The target was a bacterial DRTGG domain-containing protein, possibly a single domain of it: MKLSEIIDLTNAKVVAGDAEKDRELLRAFSSDLMSDVLTLDTEHILLITGLTNLQIVRTAEMADIEVVLLARNKTATPEMIELANETGLVLLETPFSIYRASGLLFQNGLDPVY

The starting binder was an antibody Fv: VH: QVQLQQSDAELVKPGASVKISCKASGYDINYILMHWVKQKPEQGLEWIGYIIINSGNTKYNEKFKGKATLTADKSSSTAYMQLNSLTSEDSAVYFCKMGLPGYWGQGTTLTVSS VL: DIVMTQSQKFMSTSLGNRVSVTCKASQNVYSKLAWFQQKPGQSPKTLIYSASNRASGVPDRFTGSGSGTDFTLTINNVQSEDLAEYFCQQTFDYPYTFGGGTKLEIK

The predicted pose of the binder on its target:
Amino acid sequence: MKLSEIIDLTNAKVVAGDAEKDRELLRAFSSDLMSDVLTLDTEHILLITGLTNLQIVRTAEMADIEVVLLARNKTATPEMIELANETGLVLLETPFSIYRASGLLFQNGLDPVY
Amino acid sequence: QVQLQQSDAELVKPGASVKISCKASGYDINYILMHWVKQKPEQGLEWIGYIIINSGNTKYNEKFKGKATLTADKSSSTAYMQLNSLTSEDSAVYFCKMGLPGYWGQGTTLTVSS
Amino acid sequence: DIVMTQSQKFMSTSLGNRVSVTCKASQNVYSKLAWFQQKPGQSPKTLIYSASNRASGVPDRFTGSGSGTDFTLTINNVQSEDLAEYFCQQTFDYPYTFGGGTKLEIK
Repeated sequence: MKLSEIIDLTNAKVVAGDAEKDRELLRAFSSDLMSDVLTLDTEHILLITGLTNLQIVRTAEMADIEVVLLARNKTATPEMIELANETGLVLLETPFSIYRASGLLFQNGLDPVY
Repeated sequence: QVQLQQSDAELVKPGASVKISCKASGYDINYILMHWVKQKPEQGLEWIGYIIINSGNTKYNEKFKGKATLTADKSSSTAYMQLNSLTSEDSAVYFCKMGLPGYWGQGTTLTVSS
Repeated sequence: DIVMTQSQKFMSTSLGNRVSVTCKASQNVYSKLAWFQQKPGQSPKTLIYSASNRASGVPDRFTGSGSGTDFTLTINNVQSEDLAEYFCQQTFDYPYTFGGGTKLEIK
């Protein structure tokens, strides 16, 4: 699924990173448990989370995750935005719950990791 | 259940325009990629483009830019495809289709005849 | 454009046999590959999405395999109702192109 499609389908706002490159995301993972994210061994993952802390950006870097979608009207902190831009992470915000965002993306062909 | 109901077959003269409709029903149906596909027996299937009913945002196969115009009415959950400057090469069956996994409309046969 | 090639345009088989329909992409499409069945005079029906996932209501005798550039739709225990044309489509990059189709005949 192209990044532009993900942004549109989830009513997302881009708050960090280069979203002008319409990159392909192959799978999505939805979790607030960062220890599970670190076990992923799949490329081109969209991470969907309701957490808003610096650890999310660090975890994405360690797991080679290129795009994070913050659900539930969560707003990235200035520190998150700065680090995301430094590491090349695309950071999105959606008003949708994790479940609704995940369901809409799955319905439109974005596969789960498992 | 998701259902896609297309408008009836059309017989038109060269140079005219036609507007084919696709009405979607189902949960959260305005947040789908509504695709359009052309089928000719000797040329197979061609992807025309998509529209997201809620936003009205479109993507076109470059081959169909200027030929096809995709629009939507989110209040009725209906997508439209207008075909302009019709020639015999536009005679085909046209399908609407929701994303993957998805459902196909029943098809609309367009016959362009002098 | 990504070219999708179905090298066999026609295939003929007997009831109960196993057949394999192939589809080759001109570049890596990862697993962004779907298979459709179209019976004469009908709309296409989704069989397989994401290379290997069966759509709802599709019998277990239909299986999809492959990734990258080489994909296979396998039909085990062919039934008379499997008389149809089979198409692949990639959904990795625009335009989302289809294969030329493979017509399956049942003896």

Heavy and light chain residues carry the prefixes H: and L:, target residues carry none, and numbering is sequential along each chain. The heavy chain met helical residues E5, D8, L9, R100, L104, Q107 and N108, along with F96. The light chain also reached E5, but mostly faced loops at K2, E24, L26, G109 and D111.

All structures and binding changes here were predicted, not measured. Each design was made from, and compared with, the best so far, called the template.

## Design 1

With H:I52L and L:F92L, the modelled interaction got stronger, and this became the template. H:L52 lay against D8 and L9 as isoleucine had, while L:L92 only grazed E24 and L26, where phenylalanine had rested. Elsewhere, H:L33 reached L9 and L:K32 formed a salt bridge with D111, though L:Y96 lost its hydrogen bond to E5. The pair may have let the Fv settle better, but neither change could be credited alone.

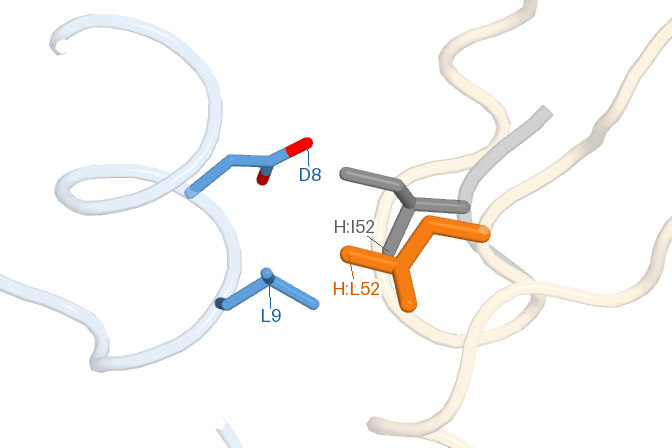
H:I52L beside D8 and L9, with the old side chain gray, the new one orange and target residues blue. Each close-up shows one of several predicted models, with close polar atoms joined by dashes; the text goes by what most predictions agree on, which may be fewer bonds.

## Design 2

H:L100F was predicted to bind far more weakly. In CDR-H3, the leucine's backbone had hydrogen-bonded to those of Q107 and G109. Phenylalanine pressed against Q107, N108 and G109 but lost those bonds, and H:D28 lost its salt bridge with R100. The ring probably held the backbones apart.

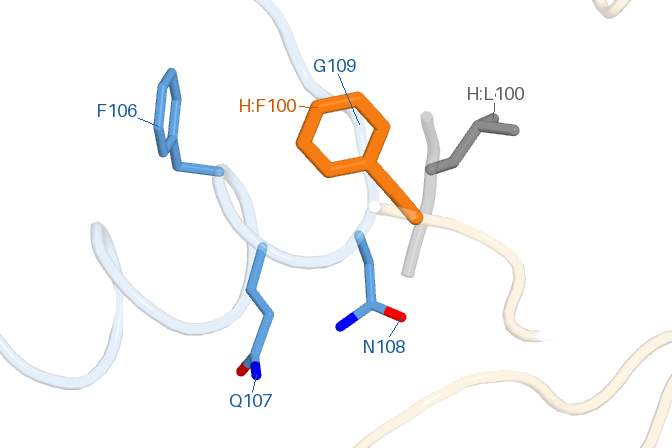
H:L100F with F106, Q107, N108 and G109.

## Design 3

L:K32R weakened the modelled interaction. Arginine kept the hydrogen bond to the G109 backbone but gave up lysine's packing and salt bridge with D111. Despite the shared charge, its broader tip apparently could not serve both partners.

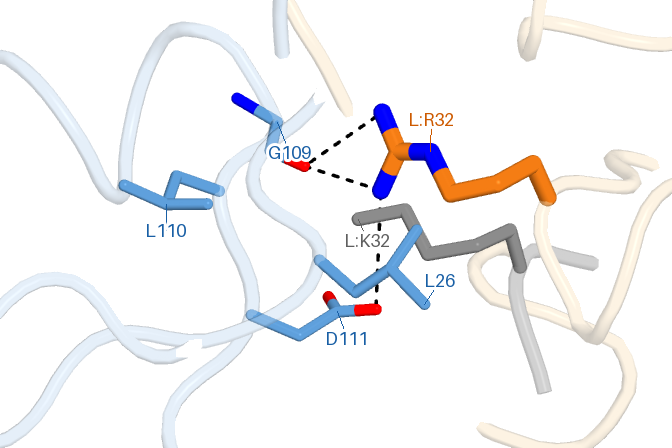
L:K32R with L26, G109, L110 and D111.

## Design 4

Combining L:S31R and L:S50N made predicted binding much weaker. L:S31 had brushed R27, and L:S50 had hydrogen-bonded to D111. The variant could not be placed reliably, so its contacts were unknown. Repulsion from R27 or disruption of the serine's bond were both plausible causes.

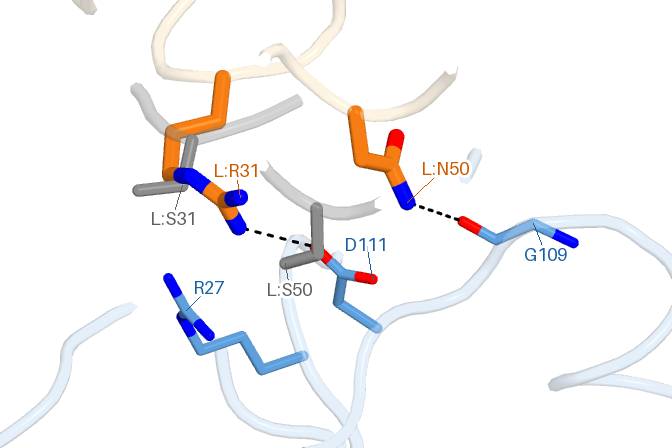
L:S50N and L:S31R with R27, G109 and D111.

## Design 5

The modelled interaction fell sharply with H:Y27F and L:D93P. Position H:27 made no lasting contact either way. Proline removed a negative charge near E24, which might have helped, but offered no steady contact itself, and H:S55 lost its bond to D8. These contacts hardly explained so large a drop; proline may have strained CDR-L3.

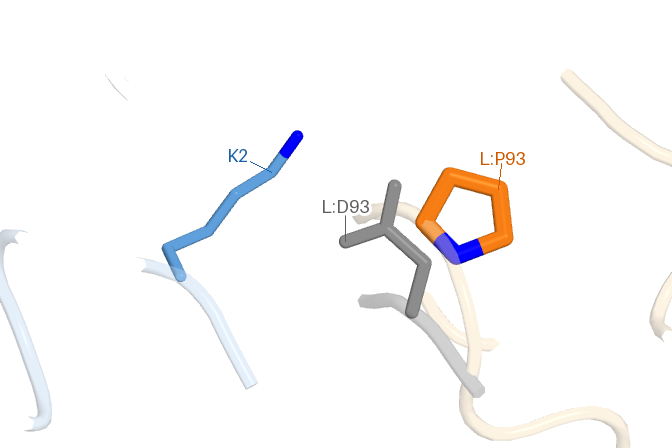
L:D93P with K2.

## Design 6

H:L33Y was predicted to bind more tightly and became the template. Tyrosine kept leucine's contacts with L9 and N108, including the backbone hydrogen bond to N108. It also reached E5 and hydrogen-bonded to D8. A ring tipped with a hydroxyl seemed well suited to this patch, where a hydrophobic side chain adjoined acidic ones.

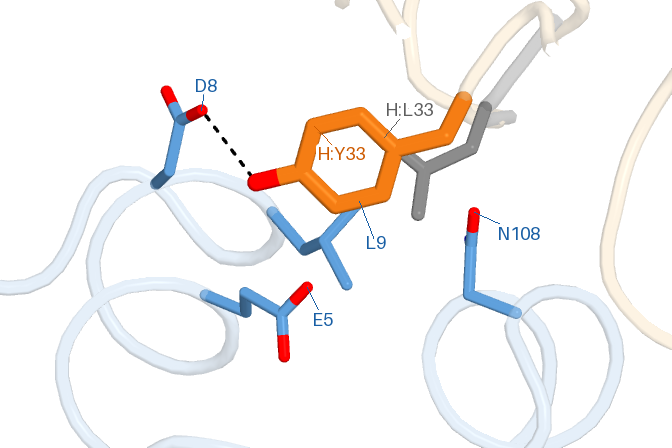
H:L33Y with E5, D8, L9 and N108.

## Design 7

At the same position, H:Y33E greatly weakened the modelled interaction and left the binding orientation uncertain. Glutamate would replace the ring covering L9 with a negative charge beside E5 and D8, so lost packing and repulsion probably both contributed.

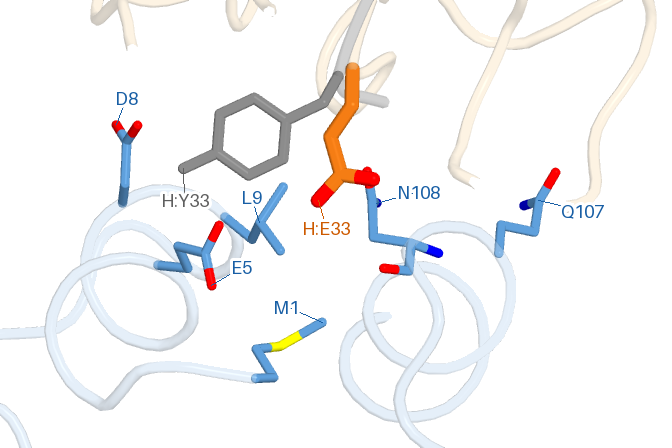
H:Y33E laid onto the earlier design's pose, with M1, E5, D8, L9, Q107 and N108.

## Design 8

H:L52E with H:L100Y was predicted to bind much more weakly, and no dependable complex emerged. H:L52 had rested against D8 and L9, a poor setting for an acid. H:L100 had made a backbone bond with Q107, which tyrosine might disrupt as phenylalanine had. Either change could have been responsible.

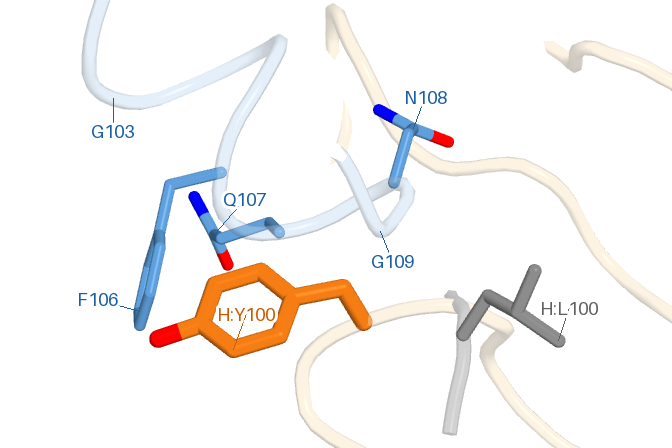
H:L100Y laid onto the earlier design's pose, with G103, F106, Q107, N108 and G109.

## Design 9

Predicted binding dropped steeply with H:L52N and L:S50Y, again without a trustworthy arrangement of the chains. Asparagine would offer L9 less hydrophobic surface, while tyrosine was much larger than the serine that had bonded to D111. Their effects could not be separated.

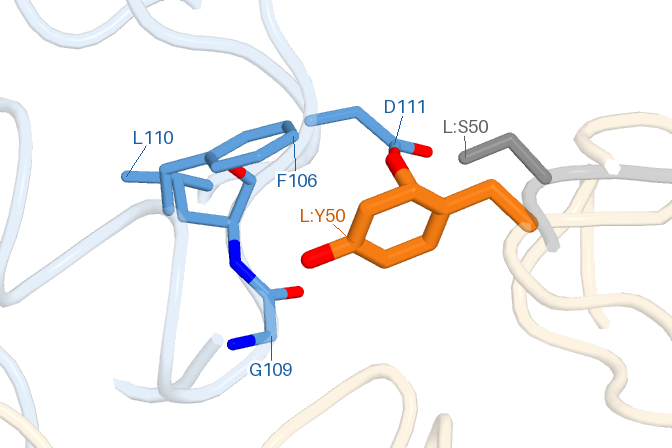
L:S50Y with F106, G109, L110 and D111.

## Design 10

H:Y31S and L:Y30R together made the modelled interaction weaker. H:S31 still touched L104 but lost tyrosine's contact with F96 and its backbone bond to N108. L:R30 lay against L26, as the old residue had. The lost contacts pointed toward H:31, though arginine might also have contributed.

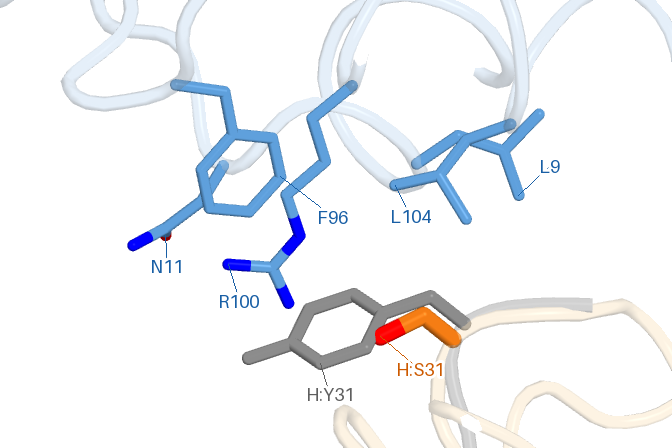
H:Y31S with L9, N11, F96, R100 and L104.

## Design 11

With H:I32P and L:D93G, predicted binding was far weaker and the Fv's placement was unresolved. In this template, H:I32 touched Q107, and L:D93 formed a salt bridge with K2 despite lying near E24. Glycine could not keep that bridge, and proline may have distorted CDR-H1 between the two residues whose backbones bonded to N108.

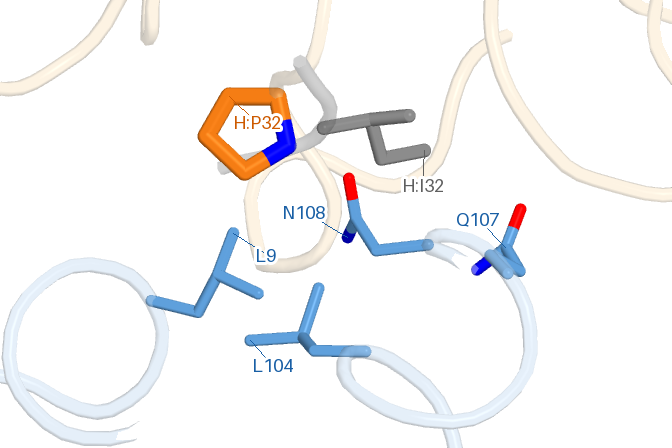
H:I32P laid onto the earlier design's pose, with L9, L104, Q107 and N108.

## Design 12

H:I29V with H:L100I strengthened the modelled interaction, and both were carried into the template. H:I100 kept the backbone bond with Q107 and added packing against G109, while L:Y94 gained a hydrogen bond to E5. Isoleucine may have fitted more snugly without obstructing the backbone. Neither residue at H:29 steadily touched the target, but an indirect effect remained possible.

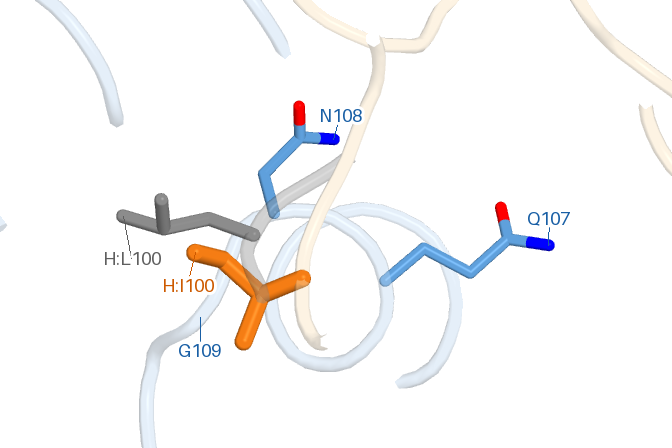
H:L100I with Q107, N108 and G109.

## Design 13

H:Y31F and L:S31E left predicted binding about the same, so the template stayed. Phenylalanine preserved the contacts with F96, L104 and N108, suggesting that the hydroxyl was dispensable. L:E31 formed a salt bridge with R27, where serine had made no steady contact. That gain may have been offset by H:I100 losing its bond to Q107 and H:Y33 its packing against N108.

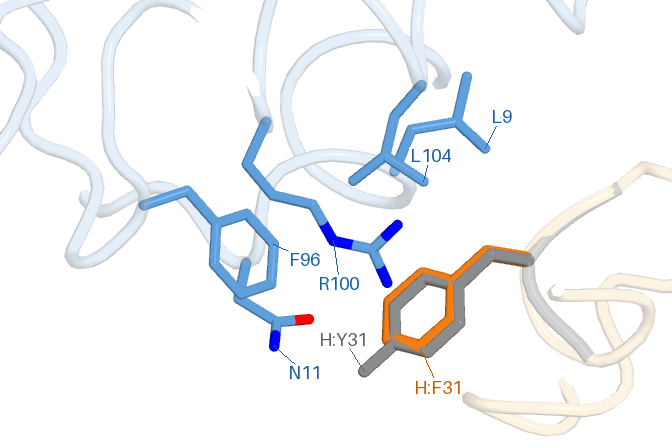
H:Y31F with L9, N11, F96, R100 and L104.

## Design 14

The modelled interaction became far weaker with H:L52F and the reversion H:I100L. H:F52 still met D8 and L9, but nearby H:S55 lost its bond to D8 and H:N57 its packing there. H:L100 traded packing against G109 for a backbone bond. Since leucine had served in earlier templates, crowding by phenylalanine was the likelier cause, though it was not tested alone.

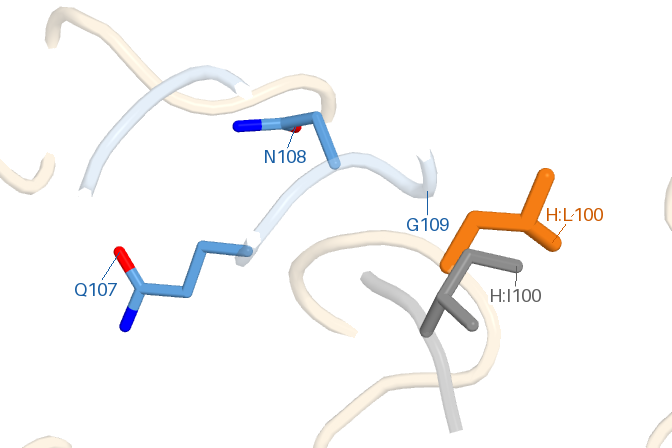
H:I100L with Q107, N108 and G109.

## Design 15

L:Y30M with L:S50Y was predicted to bind more weakly. Methionine maintained contact with L26. L:Y50 lay across G109 and D111, exchanging serine's hydrogen bond to D111 for one to the G109 backbone, and L:K32 lost its bond to the L26 backbone. The larger residue may have disturbed this polar network, although methionine's share was unknown.

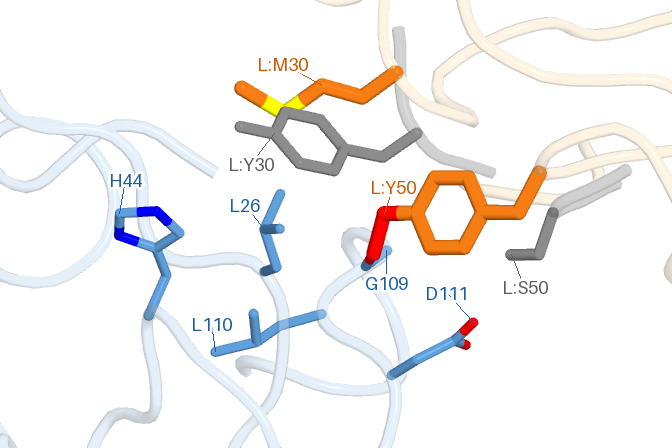
L:S50Y and L:Y30M with L26, H44, G109, L110 and D111.

## What the target favored

Design 12 was the best overall, carrying H:I29V, H:L33Y, H:I52L, H:L100I and L:F92L. It had a confidently modelled interface and was predicted to bind far more tightly than the start.

Its sequence was: VH: QVQLQQSDAELVKPGASVKISCKASGYDVNYIYMHWVKQKPEQGLEWIGYILINSGNTKYNEKFKGKATLTADKSSSTAYMQLNSLTSEDSAVYFCKMGIPGYWGQGTTLTVSS VL: DIVMTQSQKFMSTSLGNRVSVTCKASQNVYSKLAWFQQKPGQSPKTLIYSASNRASGVPDRFTGSGSGTDFTLTINNVQSEDLAEYFCQQTLDYPYTFGGGTKLEIK

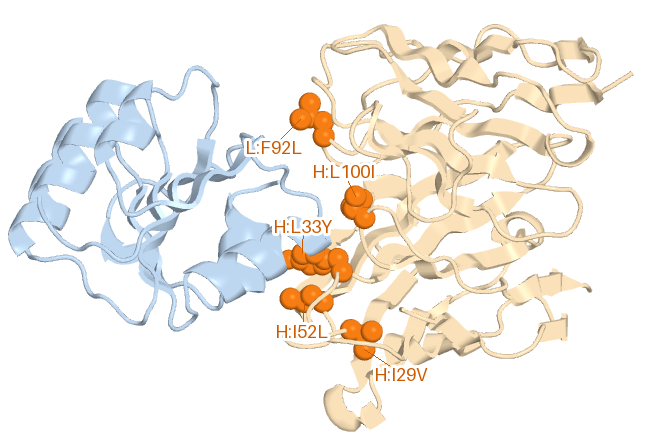
The final complex, with the target pale blue, the binder pale orange and side chains that differ from the start as orange spheres.

At E5, D8 and L9, the predictions favored hydrophobic cover combined with neutral hydrogen-bond donors: tyrosine at H:33 and leucine at H:52, supported by H:Y50, H:S55, H:N57 and L:Y94. They favored an aromatic ring at H:31 over F96 and L104, and a branched aliphatic residue at H:100 that let the backbone pair with Q107. Around D111 they favored L:K32 and the small L:S50, while H:D28 and L:D93 supplied acids for R100 and K2.

The clearest things to avoid, each tested alone, were glutamate at H:33, phenylalanine at H:100 and arginine at L:32. Paired changes also argued, less firmly, against polar or aromatic residues at H:52, larger ones at L:50, proline at H:32 and replacing L:D93. Throughout, the predictions favored added packing that left the existing hydrogen bonds and salt bridges largely intact.